# Editing a minibinder against a Staphylococcaceae glyoxalase-family protein

The target was a glyoxalase/fosfomycin resistance/dioxygenase domain-containing protein from Staphylococcaceae.

Target sequence: MKAVQYFNFQNSLAALNFYEKHLGATNIQRVSGDNEMFNDMPEEFQVPPDFTMNASFEILGERFYCSDTWKNKKIDNSGAIVTFTFDHSNEADKAAAQAFFDKAVEAGCEVTMPLGATEWSEFYGMFNDPFGITWMINAE

Starting binder sequence: SEELRRRLRDLAREAGMPEEYREPFLEKLLRVIRRNPALEAVAEAELERVKGQDPFDGLFEVVLAVPGADFILSQ

The predicted pose of the binder on its target:
């Protein structure tokens, strides 16, 4: 059994574009609302192509999923935190995490804890992205 | 599976889907569901969850949940 990260957004397409452009997202797969499930339906049953039924993407080697809320329903994702954890002695992971955090800062994400050493971790940081996801780096 | 087909057909009808579109829609959705026994359980749970809601919204929530679960299971 395996847990996965599944986000709901009001606009997953915009989030995916931001993640790809600014946060190093790759291997993006997206199923839009104009897929085969609805393509033969009357207009009132069709969903516009900018609606995301399902998507997946990869950041720092981990796979994430997302979809749009129905009827653009507002959702609050602030209570869940995505944490990238790694051994503090792993220099490659540390460099990748530093680069990821630097990209977030450059993209204008809201830094809530600057990346650096703390009393509990040699390499720790947190930021909020524009789509309501909180990201954390924590070396162990 | 025959009970699930009937429930999905009823929901499509209640949502206002014209009769000629119902069976093609059901076949597409059921083809996805048959890929994994877990998807049948997802569809049944979602049908229960949307009871009493607007049938149009309920139909789309079922359609979103099933391919979403399939997408995860296929990864």
């Amino acid at each position: 059994m395996k847990a996965v990260q599944y986000f709901n957004f009001q606009n997953s397409l915009a989030a995916l574009n931001f993640y790809e452009k600014h946060l190093g997202a790759t291997n993006i797969q997206r199923v839009s609302g104009d897929n085969e499930m609805f393509n033969d339906m009357p207009e009132e049953f069709q969903v516009p192509p900018d609606f995301t039924m399902n998507a997946s993407f990869e950041i720092l080697g981990e796979r994430f999923y997302c979809s749009d809320t129905w009827k653009n329903k507002k959702i609050d994702n602030s209570g869940a935190i995505v944490t990238f954890t790694f051994d503090h002695s792993n220099e490659a992971d540390k460099a990748a995490a530093q680069a990821f955090f630097d990209k977030a800062v450059e993209a204008g994400c809201e830094v809530t804890m600057p990346l650096g050493a703390t009393e509990w971790s040699e390499f720790y940081g947190m930021f909020n992205d524009p789509f309501g996801i909180t990201w954390m780096i924590n070396a162990e | 599976s025959e009970e699930l087909r009937r429930r999905l057909r009823d929901l499509a009808r209640e949502a206002g889907m014209p009769e000629e579109y119902r069976e093609p829609f059901l076949e597409k959705l059921l083809r996805v569901i048959r890929r994994n026994p877990a998807l049948e359980a997802v569809a049944e749970a979602e049908l229960e969850r949307v009871k009493g809601q607007d049938p149009f919204d309920g139909l789309f929530e079922v359609v979103l949940a099933v391919p979403g679960a399939d997408f995860i299971l296929s990864q």

All structures and binding effects here were computed, and would need experiments to confirm them.

## Trial 1: Y to L at position 21

Changing Y to L at binder position 21 left predicted affinity about level with the starting design, which remained the reference. Both side chains lay against target M41 and P42 from helix 2, suggesting that this contact did not need an aromatic ring.

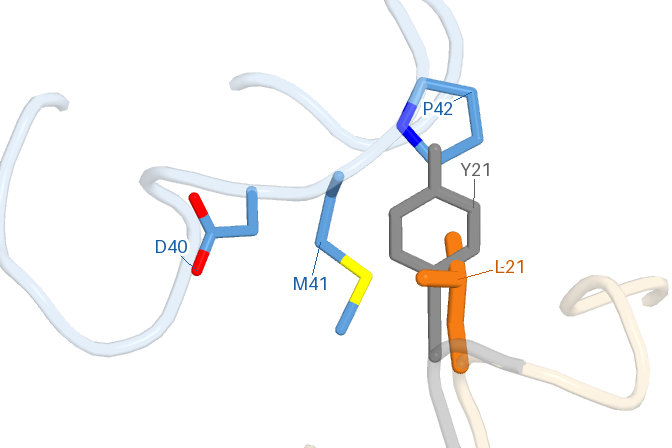
Y to L at position 21, with the old side chain in gray, the new one in orange, and target D40, M41 and P42 in blue. Here and below, any dashes link polar atoms that lie close in one sampled model; some don't hold up in repeat predictions, and the text doesn't count them.

## Trial 2: F to R at position 56

F to R at position 56, in helix 4, made little difference to predicted affinity and was not kept. Arginine still leaned on target F45, perhaps through the nonpolar stretch of its side chain.

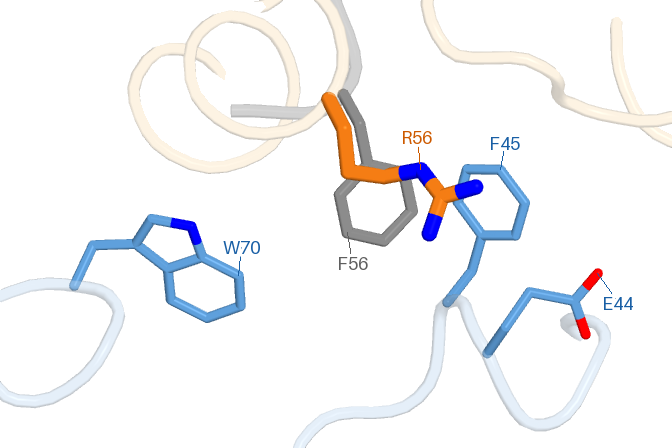
F to R at position 56, with target E44, F45 and W70.

## Trial 3: A to Y at position 15

With A to Y at position 15, predicted affinity fell sharply. The alanine, in helix 1, had only grazed target F45. A large ring may have fitted poorly there, but the variant could not be placed reliably on the target.

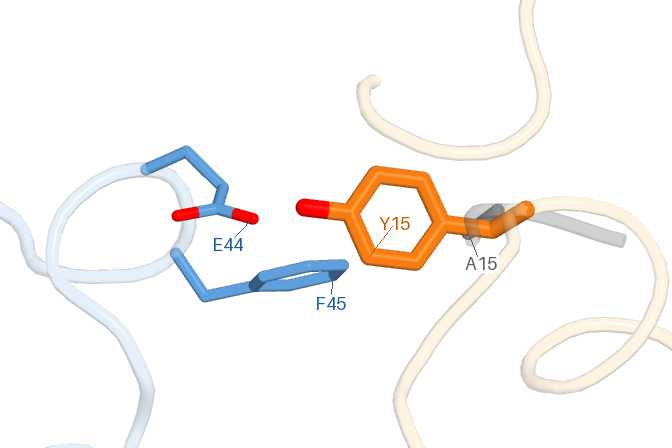
A to Y at position 15, overlaid on the reference pose beside target E44 and F45.

## Trial 4: G to E at position 68

Predicted affinity held steady after G to E at position 68, so the reference stood. Glycine in helix 4 had scarcely reached target Y6 and N54, whereas glutamate rested against Y6 and hydrogen-bonded to it. Binder D57 meanwhile lost its packing with target K71, possibly offsetting the gain.

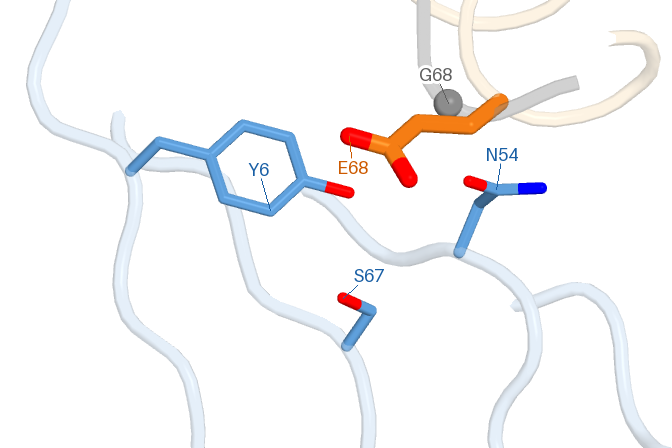
G to E at position 68, with target Y6, N54 and S67.

## Trial 5: M to W at position 17, F to V at 60, P to N at 67

Together, M to W at position 17, F to V at 60 and P to N at 67 left predicted affinity about the same and were set aside. In a binder loop, W17 added target F38 to methionine's partners, M41 and F45. In helix 4, N67 met target M53, while the smaller V60 kept target W70 but gave up F38, F45 and V47. Gains and losses may have cancelled.

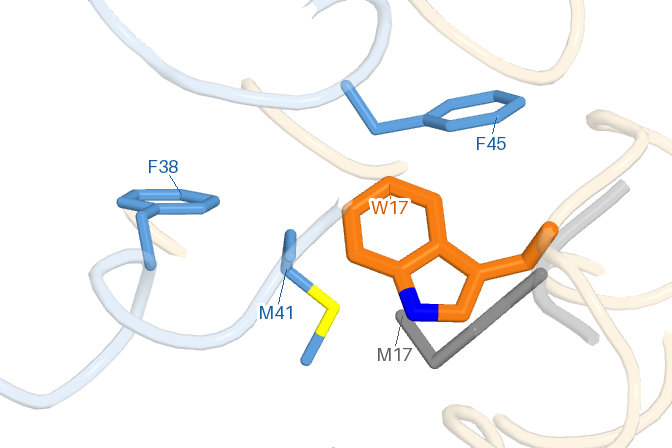
M to W at position 17, with target F38, M41 and F45.

## Trial 6: A to I at position 15

A to I at position 15 was predicted to weaken binding. No dependable pose emerged to show what replaced alanine's light touch on target F45. Isoleucine is bulkier and less favorable in a helix, and either property could have mattered.

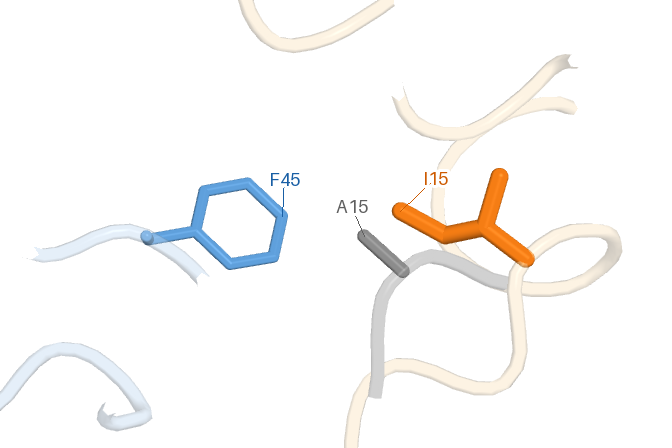
A to I at position 15, beside target F45.

## Trial 7: M to I at position 17, L to Y at 29, Q to W at 75

Predicted affinity was far lower with M to I at position 17, L to Y at 29 and Q to W at 75. In the reference, binder M17 had touched target M41 and F45, binder L29 target M37, and the binder's terminal Q75 target R63 and Y65. The variant's placement was too uncertain to trace the loss to any one edit.

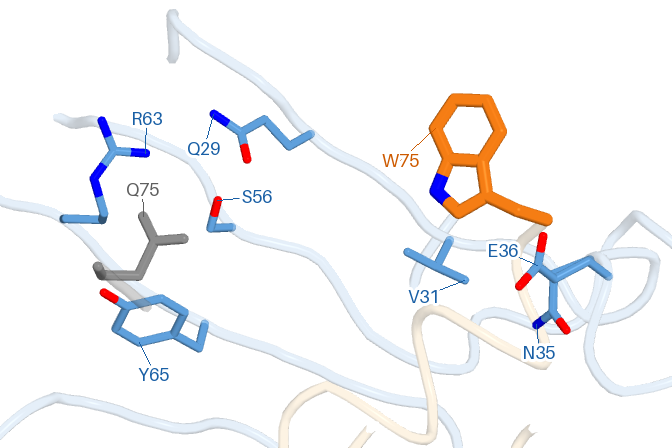
Q to W at position 75, overlaid on the reference pose near target Q29, S56, R63 and Y65.

## Trial 8: K to R at position 28, D to A at 57, Q to M at 75

Combining K to R at position 28, D to A at 57 and Q to M at 75 was predicted to weaken binding greatly. Binder K28 had formed a salt bridge with target D40, and binder D57 one with target K71, plus a hydrogen bond to W70. An alanine side chain can make neither bond. Without a trustworthy pose, however, that cost could not be separated from the changes at 28 and 75.

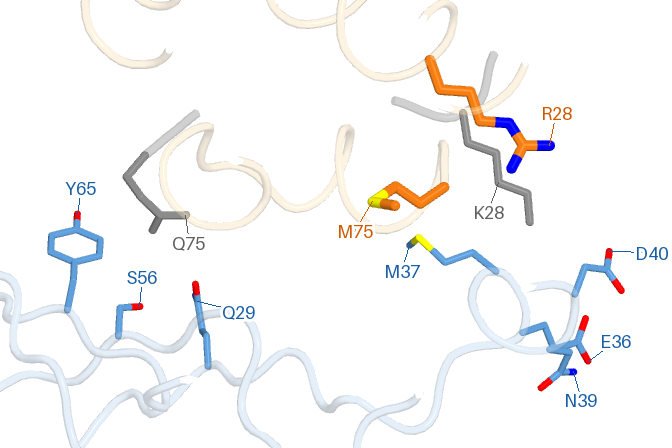
K to R at position 28 and Q to M at 75, with target residues including Q29, M37, D40 and Y65.

## Trial 9: P to M at position 67

P to M at position 67 made predicted affinity rise sharply, and this variant became the reference. Proline had only brushed target N54, while methionine settled against target M37 and M53. A flexible nonpolar chain suits such neighbors. Removing proline, which lacks a backbone hydrogen-bond donor, may also have steadied helix 4.

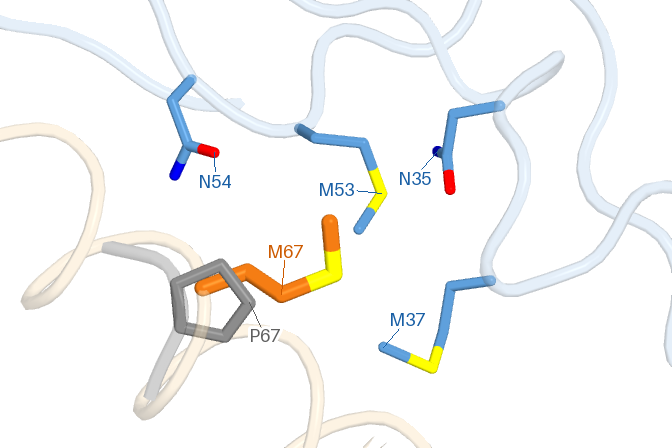
P to M at position 67, with target N35, M37, M53 and N54.

## Trial 10: A to W at position 15

After A to W at position 15, predicted affinity was lower than for the new reference. Tryptophan made fuller contact with target F45 than alanine had, but binder K28 lost its salt bridge to target D40, and binder D57 its packing with target W70 and K71. Accommodating the ring may have shifted the binder.

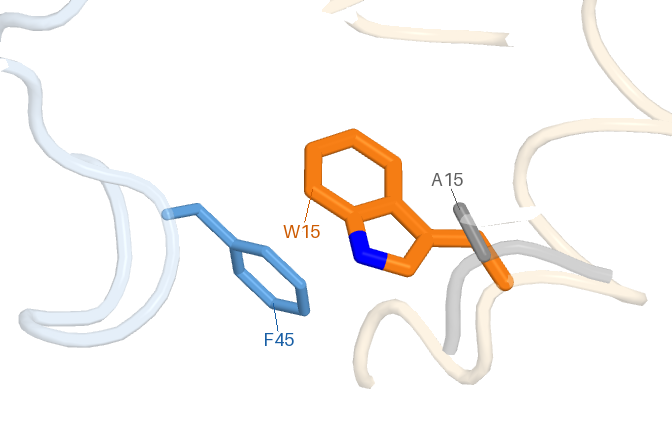
A to W at position 15, beside target F45.

## Trial 11: K to R at position 28

Alone, K to R at position 28 hardly moved predicted affinity and was not adopted. From helix 2, arginine preserved lysine's hydrogen bonds to the backbone of target E36 and M37. The salt bridge to target D40 disappeared, suggesting that it was dispensable.

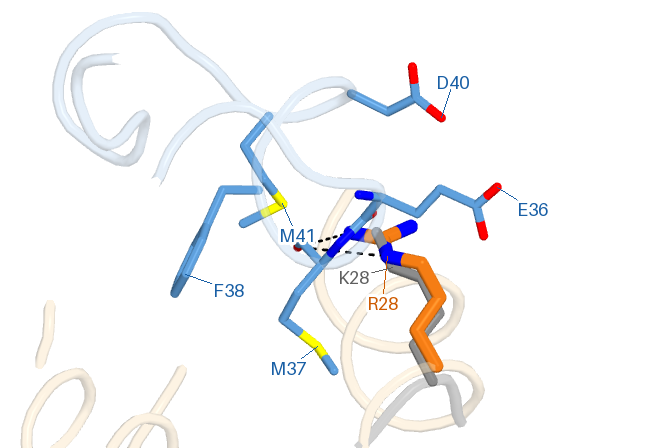
K to R at position 28, with target E36, M37, F38, D40 and M41.

## Trial 12: K to R at position 28, L to K at 29, L to F at 64

With K to R at position 28, L to K at 29 and L to F at 64, predicted affinity fell steeply. Binder K29 still touched target M37, and binder F64 kept target F51, M53 and W70, but binder R28 lacked lysine's hydrogen bonds and salt bridge. Since arginine alone had been tolerated, likelier causes were the charge beside a nonpolar residue or the added bulk at 64.

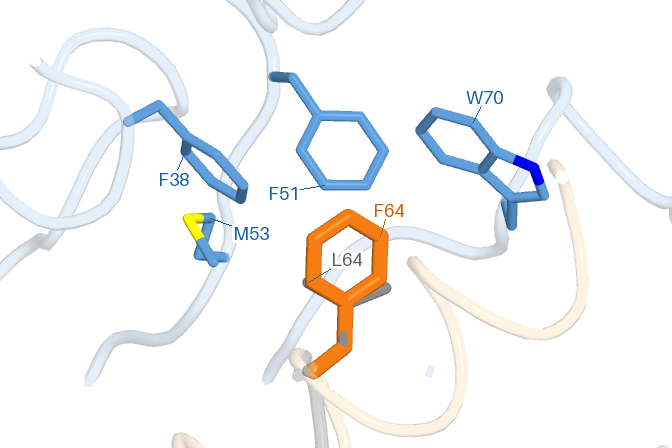
L to F at position 64, with target F38, F51, M53 and W70.

## Trial 13: A to G at position 15, D to T at 57, F to L at 71

A to G at position 15, D to T at 57 and F to L at 71 were jointly predicted to weaken binding. Threonine lost aspartate's bonds to target W70 and K71. Leucine, in helix 4, covered less of the target's strands, leaving Q29, V31 and S56. Glycine still skimmed target F45 but may have loosened helix 1. Any of these could have contributed.

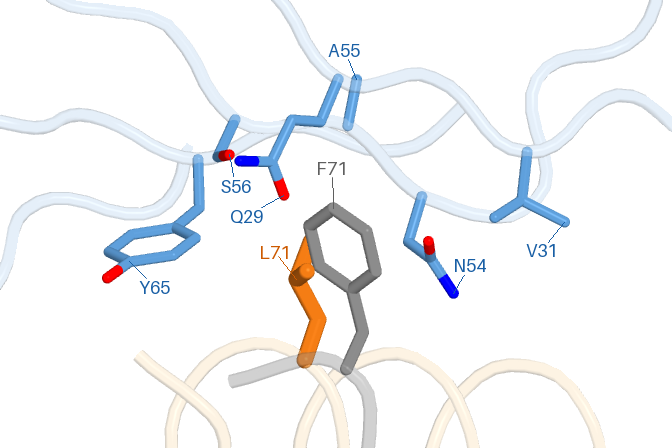
F to L at position 71, with target Q29, V31, N54, A55, S56 and Y65.

## Trial 14: K to R at position 28, E to P at 40, F to Y at 56

Predicted affinity rose with K to R at position 28, E to P at 40 and F to Y at 56, and all three entered the reference. Binder Y56 kept target F45 and added packing and a backbone hydrogen bond with target E44. Arginine reproduced lysine's contacts, while position 40, in helix 3, had no lasting target contact before or after. Tyrosine's hydroxyl offered a plausible explanation, though no trial isolated it.

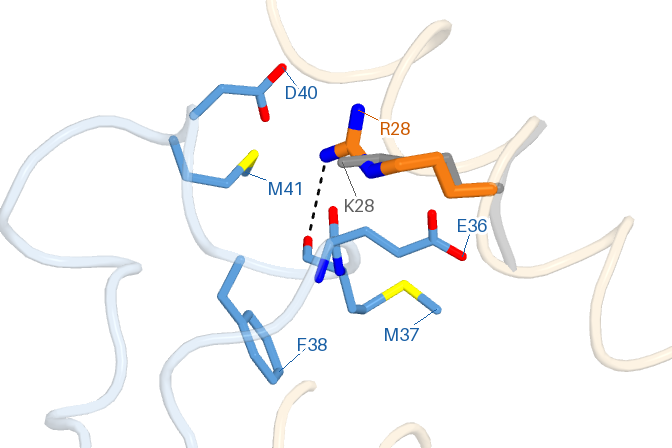
K to R at position 28, near target E36, M37, F38, D40 and M41.

## Trial 15: Y to I at position 56, L to P at 64, F to Y at 71

Y to I at position 56, L to P at 64 and F to Y at 71 gave much lower predicted affinity. Isoleucine lost target E44, and proline lost target F51 and W70, possibly distorting helix 4 too. Binder Y71 gained hydrogen bonds to target Q29 but left Y65. New hydrogen bonds evidently did not make up for the combined losses.

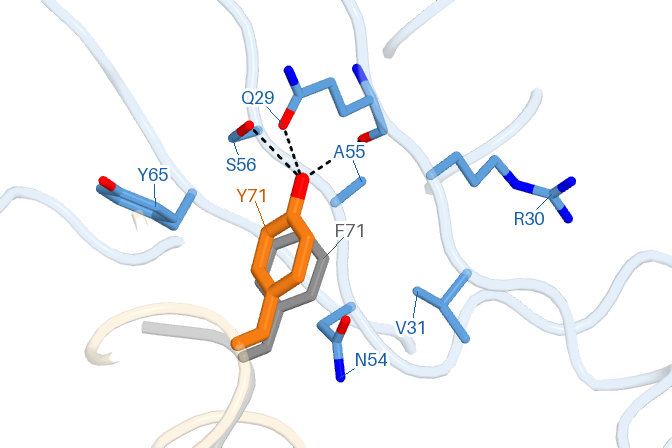
F to Y at position 71, with target residues including Q29, V31, S56 and Y65.

## Trial 16: A to M at position 12

A to M at position 12 was predicted to strengthen binding and was carried into the reference. Neither residue, in helix 1, made a steady target contact, so direct contacts did not explain the result. Elsewhere, binder F25 gained target F38 as binder V63 lost it, and binder R28 traded its salt bridge for contacts with target N39. Methionine may have adjusted the binder's internal packing.

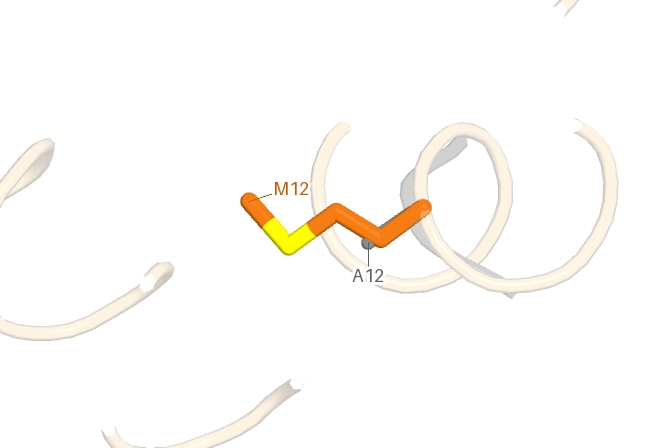
A to M at position 12, with no target residue near enough to draw.

## Trial 17: Y to W at position 21, F to Y at 25, Q to Y at 75

Following Y to W at position 21, F to Y at 25 and Q to Y at 75, predicted affinity fell far below that of the reference. Binder W21 added target D40, but binder Y25 lost target F38. Binder Y75 gave up glutamine's hydrogen bonds to target Q29 and S56 and its contact with Y65, though its backbone bonded to target R63. A hydroxyl among nonpolar neighbors at 25, or the lost bonds at 75, could have been responsible.

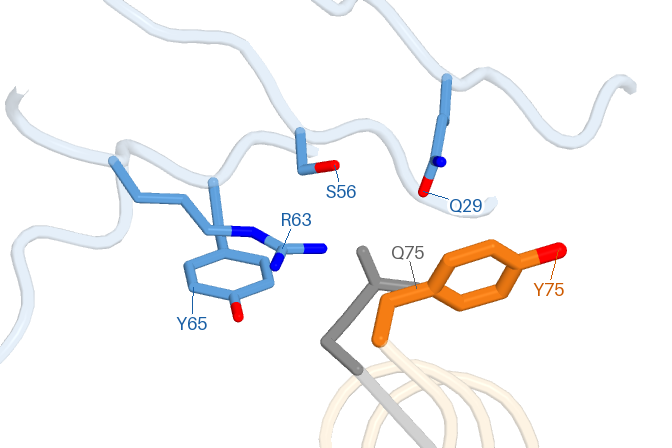
Q to Y at position 75, with target Q29, S56, R63 and Y65.

## The resulting design

The variant from trial 16 ranked highest, with far higher predicted affinity than the start. It carried A to M at position 12, K to R at 28, E to P at 40, F to Y at 56 and P to M at 67.

Final sequence: SEELRRRLRDLMREAGMPEEYREPFLERLLRVIRRNPALPAVAEAELERVKGQDPYDGLFEVVLAVMGADFILSQ

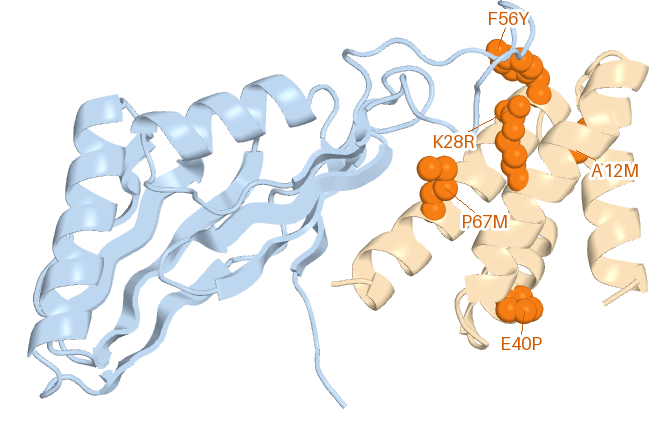
The whole final complex, with the target in pale blue, the binder in pale orange and side chains that differ from the start as orange spheres.

## What this target wants from a binder

The predictions favored nonpolar cover for the target's M37, F38, M41 and F45 loop and nearby M53, supplied by binder M17, F25, L29, F60, L64 and M67. Methionine at 67 had the strongest support from a single edit. Methionine at 12 also helped, apparently indirectly.

Evidence for the surrounding positions came largely from combined edits. Favored designs had phenylalanine at 71 across the target's strands, tyrosine at 56 by target E44, aspartate at 57 by target W70 and K71, and glutamine at 75 by target Q29 and S56. Either lysine or arginine at 28 could bond to the target loop's backbone.

The predictions argued against replacing alanine at 15 with a bulky residue. Less certainly, they disfavored proline or phenylalanine at 64, lysine or tyrosine at 29, and large nonpolar or aromatic residues at 75.